# Shaping a minibinder against a DUF1836 protein

A tyrosine on a loop of the target, a DUF1836 domain-containing protein from Oscillospiraceae, sits among several side chains of a 66-residue minibinder. Around it, the site offers a mix of nonpolar, polar and charged residues.

Target sequence: MDENMRSRLAESVRSFHIPRLGEIPDVGLYLEQVTRYVNQSITGCGLSPITASMVSNYVKQKIIPGPEKKAYGAESIAYLIFVSCIKSVAAMDDIRALISIQHETYDLPTAYHYFCEEFENLIRYVFGASDHLASVGQDKSDEKELLRSALLSVTHKLYLDAYLRLLRQDAERAQKETEEAQ

Starting binder: DREFVQKIFNRVFEVINEQFEEYLEKNGLTLDGLSDEEMEELYSDFDSSPDFPSFDELYDYFLRQQ

Co-folded model of the target and the binder:
Amino acid sequence: MDENMRSRLAESVRSFHIPRLGEIPDVGLYLEQVTRYVNQSITGCGLSPITASMVSNYVKQKIIPGPEKKAYGAESIAYLIFVSCIKSVAAMDDIRALISIQHETYDLPTAYHYFCEEFENLIRYVFGASDHLASVGQDKSDEKELLRSALLSVTHKLYLDAYLRLLRQDAERAQKETEEAQ
Amino acid sequence: DREFVQKIFNRVFEVINEQFEEYLEKNGLTLDGLSDEEMEELYSDFDSSPDFPSFDELYDYFLRQQ
């Protein structure tokens, strides 16, 4: 891989940020507002956007807490962000299993904070924006190891997608320049 | 500052929700009993109204107040 490609990939995720629980609005967000907020948070690293239908289904399947008077609270949005990040590599039953393990091991504020830190660290490391992969937290647990494995799968898929997208863009640009020269 | 950008988002949603509540009151509308599809349609009607600034307009407004 040439240095231009490395630099473009690293820069694409340098400022990627997942809102922590205390950053998520607690005023209650309606369904369209929820999808906009979550998509704003997840598409910067190349994750596919979610739709209102997907959110409705996650509520029906009891993956995330449902709304109150049509408005979603901060905890529901936090779960939705997590699901939105993992959905590319995990089927619904696998996501449910991960959430069940979290419920047995850590409360939501602790688990969600760890997820946010870990995903940001892993994506920067895999994309080459950081040359160091920090450990998050001092304790080891099966949940942390399983989550790291899932997030590495997500980040490697995102890296592959980003690399191939840039190669296609470069090929299209070169073809267009050749056609214009003729 | 990322925390600063998130505070602007929170303020924008607060304003939009106040405007949505005013829209419902003025039109005699309620959210009770709506399906998710009906809720999306109702919100879309509100969001497309020329009487209220868009999310982006509010975001830019609050950003410039800094």
């Amino acid at each position: 891989m040439d240095e231009n490609m490395r630099s473009r990939l690293a820069e694409s995720v340098r400022s990627f940020h997942i809102p922590r629980l205390g950053e998520i609005p607690d005023v209650g967000l309606y369904l369209e507002q929820v999808t906009r907020y979550v998509n704003q948070s997840i598409t910067g690293c190349g994750l596919s956007p979610i739709t209102a239908s997907m959110v409705s289904n996650y509520v029906k399947q009891k993956i995330i807490p449902g709304p109150e008077k049509k408005a979603y609270g901060a905890e529901s949005i936090a779960y939705l962000i997590f699901v939105s990040c993992i959905k590319s590599v995990a089927a619904m039953d696998d996501i449910r299993a991960l959430i069940s393990i979290q419920h047995e091991t850590y409360d939501l504020p602790t688990a969600y904070h760890y997820f946010c830190e870990e995903f940001e660290n892993l994506i920067r490391y895999v994309f080459g924006a950081s040359d160091h992969l920090a450990s998050v937290g001092q304790d080891k647990s099966d949940e942390k190891e399983l989550l790291r494995s899932a997030l590495l799968s997500v980040t490697h898929k995102l890296y592959l997608d980003a690399y191939l997208r840039l190669l296609r863009q470069d090929a299209e640009r070169a073809q267009k320049e050749t056609e214009e020269a003729q | 500052d990322r925390e600063f950008v998130q505070k602007i988002f929170n303020r924008v949603f607060e304003v939009i929700n106040e405007q949505f509540e005013e829209y419902l009151e003025k039109n005699g509308l309620t959210l009770d009993g709506l399906s998710d599809e009906e809720m999306e349609e109702l919100y879309s009607d509100f969001d497309s109204s020329p009487d209220f600034p868009s999310f982006d307009e509010l975001y830019d407004y609050f950003l410039r107040q800094q």

That tyrosine is target Y30. All structures and binding effects here are model predictions, not experimental findings. Each mutant is compared with the reference, the best design so far, and a mutation is carried forward only when its mutant becomes the reference.

## Helix 1 opposite target Q33

Does the I16L mutant lose affinity for the target?

Prediction: No, affinity is preserved. Isoleucine and leucine both only graze target Q33 from the binder's first helix, so the interface hardly changes.

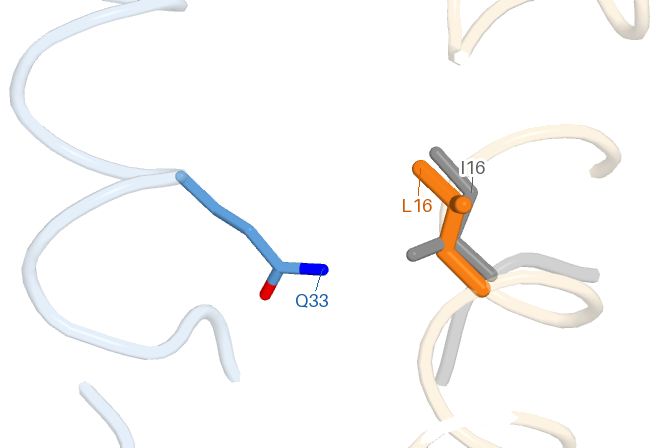
I16L beside target Q33, with the old side chain in gray, the new one in orange and target residues in blue. Only one of the repeated predictions is pictured each time, with dashes for its possible hydrogen bonds; a bond that most other predictions lack is treated as absent in the text.

Is F13W bad news for binding?

Prediction: Yes, binding suffers. Binder F13 rests against target L29, Q33 and Y37. Tryptophan keeps these contacts and adds target P25, but binder F9 loses its contact with Y37. The larger ring may be crowding its neighbor.

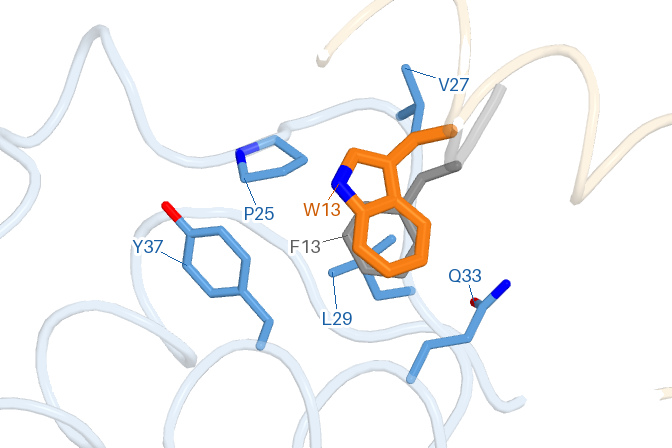
F13W among target P25, V27, L29, Q33 and Y37.

Which direction does binding move with F13Y?

Prediction: Upward, and this mutant becomes the reference. Tyrosine keeps target L29 and Q33 while trading Y37 for P25. Tryptophan also reaches P25, so that contact alone cannot explain the gain. A single ring with a polar tip may simply fit this partly polar patch better.

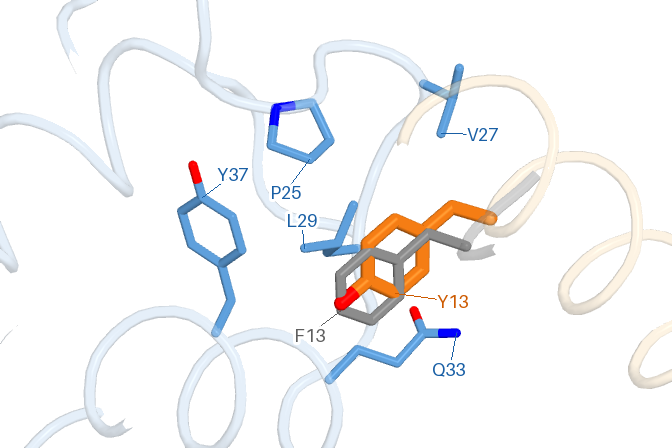
F13Y among target P25, V27, L29, Q33 and Y37.

## The flanks at target E32, E23 and K70

Does E40V cost the binder affinity?

Prediction: No, it gains affinity, and F13Y+E40V becomes the reference. Binder E40, in helix 2, only brushes target E32 and A52, whereas valine settles against target L31 and E32. Elsewhere, binder D47 is no longer close to the like charge of E32, and binder Y43 leaves target Y30. The benefit plausibly comes from more nonpolar contact and less negative charge near E32.

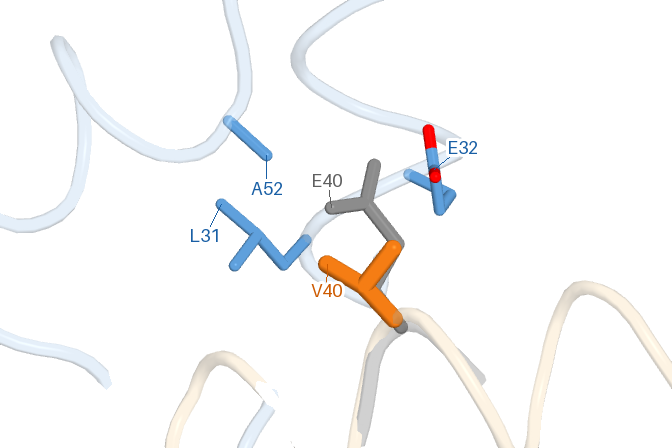
E40V beside target L31, E32 and A52.

Does Q6F spell trouble for binding?

Prediction: No, the change is neutral. Binder Q6, in helix 1, lies against target G22 and E23 and hydrogen-bonds to the backbone of I24. Phenylalanine gives up that bond and leans on E23 and I24, perhaps an even trade.

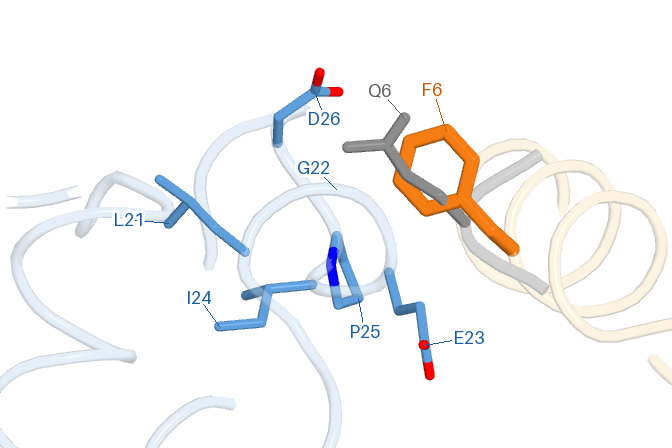
Q6F along the target stretch from L21 to D26.

Which way does binding go with L31V in the binder?

Prediction: Nowhere; it stays flat. From the loop between helices 1 and 2, valine touches target Y30 and K70 just as leucine does, so the smaller side chain seems sufficient. Nearby, binder E21 gains a hydrogen bond to Y30, and binder D36 stops packing against target S56.

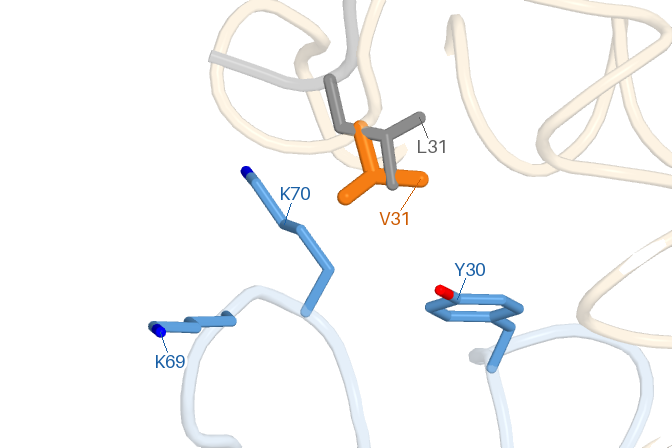
Binder L31V beside target Y30, K69 and K70.

Does the V5I mutant lose affinity?

Prediction: No, affinity holds. Either side chain, early in helix 1, makes only glancing contact with target E23, and the extra carbon finds no new partner.

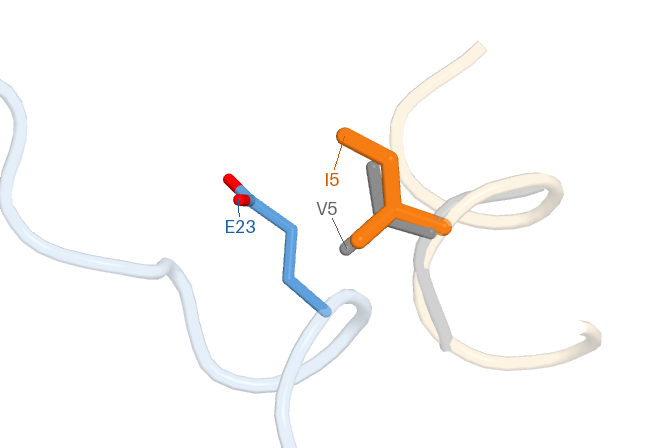
V5I near target E23.

## Around target Y30 and Q33

Is M39H bad news for binding?

Prediction: Yes, binding weakens. Binder M39, in helix 2, spans target Y30 and K70, while histidine keeps only Y30. A short, polar ring probably cannot match the flexible, nonpolar reach of methionine.

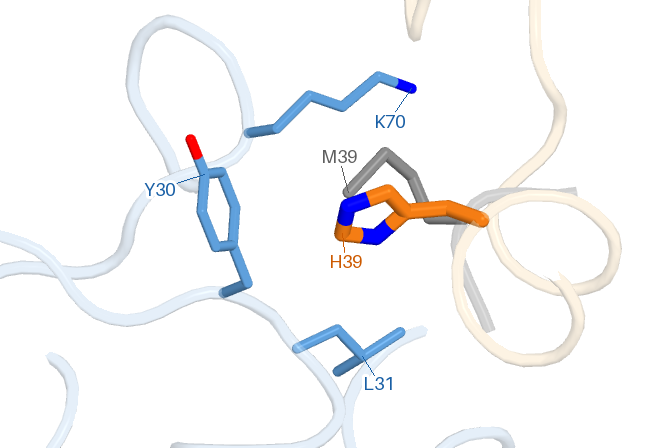
M39H beside target Y30, L31 and K70.

In which direction does Y43K move binding?

Prediction: Sharply downward. Binder Y43, in helix 2, lies across target E32 and Q33 and hydrogen-bonds to Q33. Lysine still touches Q33 and forms a salt bridge with E32, but the ring and the bond to Q33 are gone. Binder D47 also comes near the like charge of E32, and binder Q6 and F9 lose contacts. The salt bridge apparently falls well short of repaying these losses.

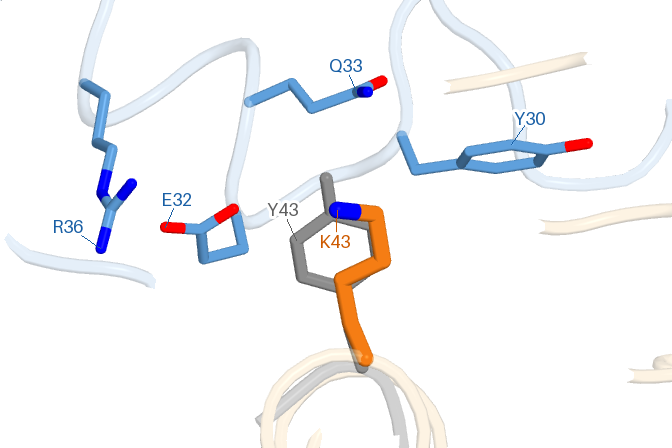
Y43K among target Y30, E32, Q33 and R36.

Is affinity lost with E21Q?

Prediction: No, it is preserved. Binder E21, in helix 1, scarcely meets target Y30, and glutamine forms a hydrogen bond to it. Such a bond may add little when it replaces bonds to water.

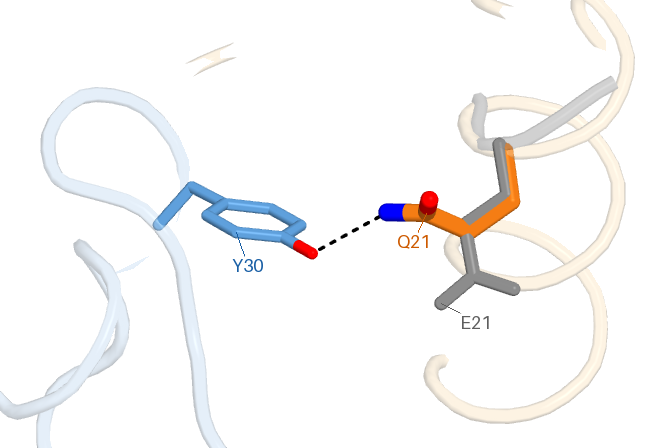
E21Q beside target Y30.

Does Y43F hurt binding?

Prediction: Yes, binding suffers. Phenylalanine keeps the contacts with target E32 and Q33 and adds Y30, but it has no hydroxyl to bond with Q33. Both replacements of Y43 lose this bond, which suggests that it matters. Keeping the ring may be why phenylalanine costs less than lysine.

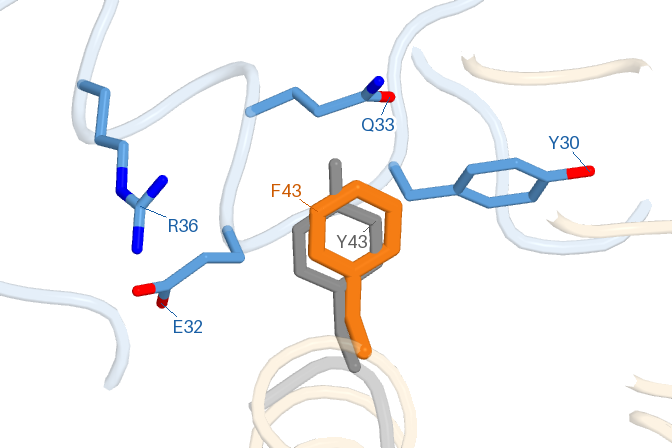
Y43F among target Y30, E32, Q33 and R36.

## The binder's N-terminal end

Where does binding go with F9R?

Prediction: It stays level. Binder F9, in helix 1, rests on target P25 and Y37, whereas arginine hydrogen-bonds to target Q40. Binder Q6 shifts its bond from the backbone of target I24 to that of E23, and binder N10 loses its bond to the backbone of target D26. The contacts do not show why so much change evens out.

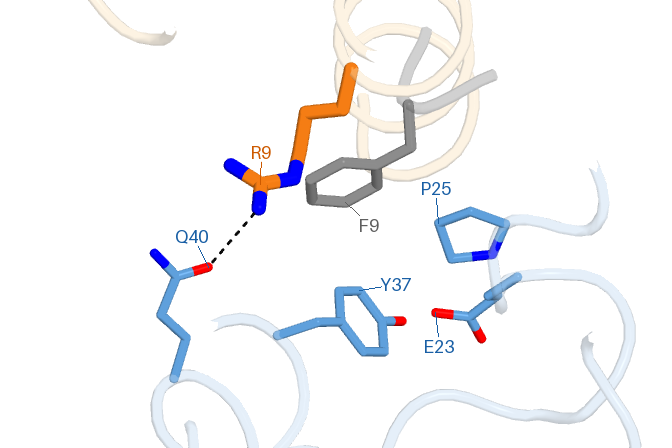
F9R among target E23, P25, Y37 and Q40.

Does the R2L mutant give up affinity?

Prediction: No, affinity is about the same. Binder R2, just ahead of helix 1, hydrogen-bonds to target H17 and touches H17 and E23. Leucine lies against target R20 and E23 instead, and binder V5 gains contact with E23. The bond to H17 appears replaceable.

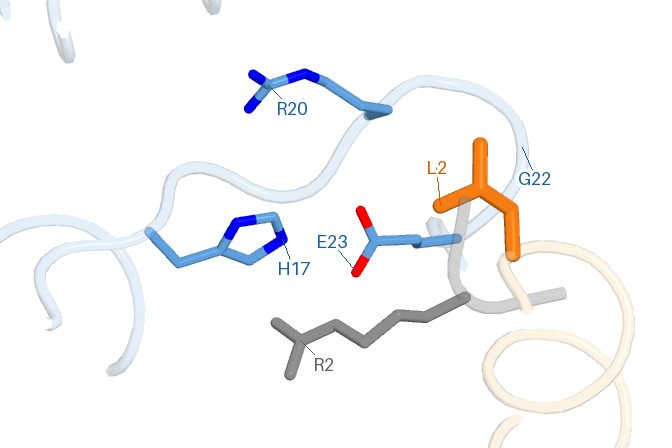
R2L near target H17, R20, G22 and E23.

## Along the target from V27 to E32

Is M39W bad news for binding?

Prediction: Yes, binding suffers badly. Tryptophan keeps target Y30 but exchanges K70 for target L31. Meanwhile, binder L31 comes off Y30, and binder D36 no longer packs against target L31 or S56. Like histidine, tryptophan misses K70, and its bulk probably also pushes its neighbors out of place.

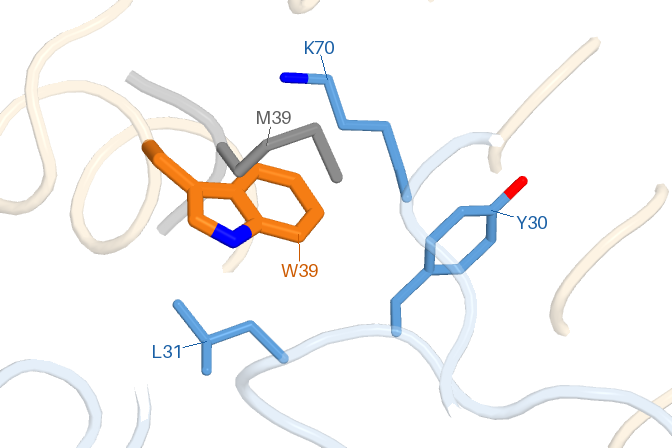
M39W beside target Y30, L31 and K70.

Which direction does binding move with E14S?

Prediction: Neither up nor down. Binder E14, in helix 1, leans on target V27, which the shorter serine hardly reaches. That contact seems to contribute little.

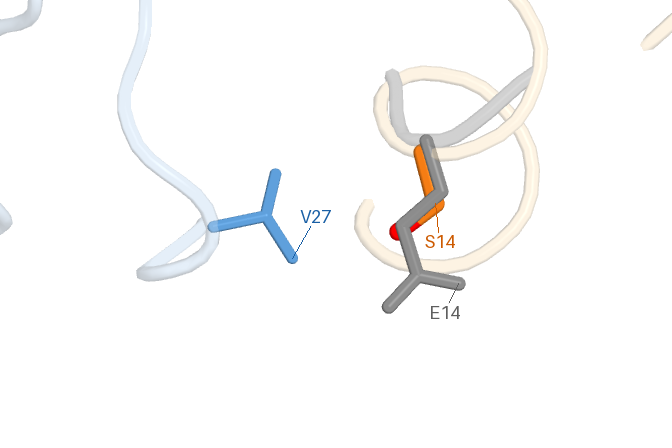
E14S near target V27.

Does the binder lose affinity with L31K?

Prediction: Yes, affinity is lost. Lysine keeps the loop's contacts with target Y30 and K70 and even adds a hydrogen bond to Y30. Binder F9 comes off target Y37, and binder D36 loses packing against target S56, though the latter also happens in the neutral L31V. One plausible cost is placing a positive charge beside K70, where leucine and valine are uncharged.

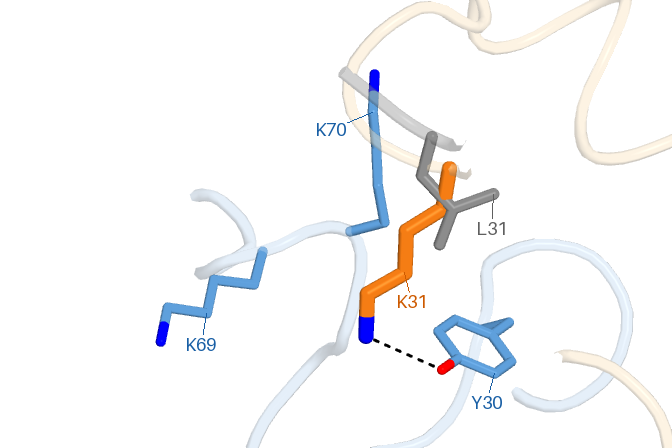
Binder L31K beside target Y30, K69 and K70.

Does V40F spell trouble for binding?

Prediction: No, it is neutral. Phenylalanine keeps valine's contacts with target L31 and E32 and extends to A52. Binder Y43 regains target Y30, but binder D47 again approaches the like charge of E32. The position seems to have room for a larger nonpolar group without rewarding it.

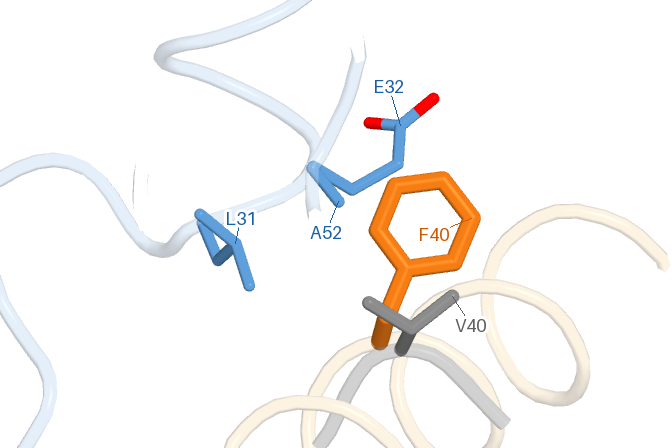
V40F beside target L31, E32 and A52.

## The interface as a whole

The best design is F13Y+E40V, which is predicted to bind far better than the starting binder, with a confidently modelled interface.

Final sequence: DREFVQKIFNRVYEVINEQFEEYLEKNGLTLDGLSDEEMVELYSDFDSSPDFPSFDELYDYFLRQQ

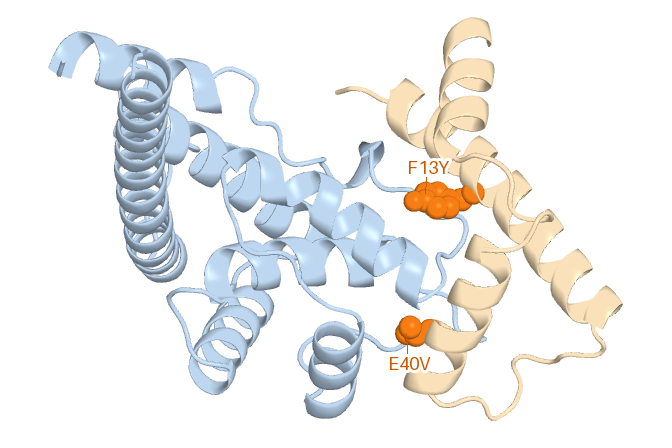
The final complex, with the target in pale blue, the binder in pale orange and the side chains of F13Y+E40V as orange spheres.

The predictions favor a binder that closes around target Y30 and Q33. At binder position 13, they prefer tyrosine to phenylalanine or tryptophan for the patch formed by target P25, L29 and Q33. At position 43, they again prefer tyrosine, apparently for both its ring and its hydrogen bond to Q33. Binder N17, never varied here, also contacts both Y30 and Q33.

Nonpolar side chains are favored at three more binder positions: flexible methionine at 39 and leucine or valine at 31, each touching target Y30 and K70, and valine or phenylalanine at 40, against target L31 and E32. Positions 2, 5, 6, 9, 14, 16 and 21 each tolerate the one replacement tried, without a predicted gain.

The predictions argue against tryptophan at 13 or 39, histidine at 39, glutamate at 40, phenylalanine at 43, and lysine at 31 or 43, even where the lysine brings a new hydrogen bond or salt bridge.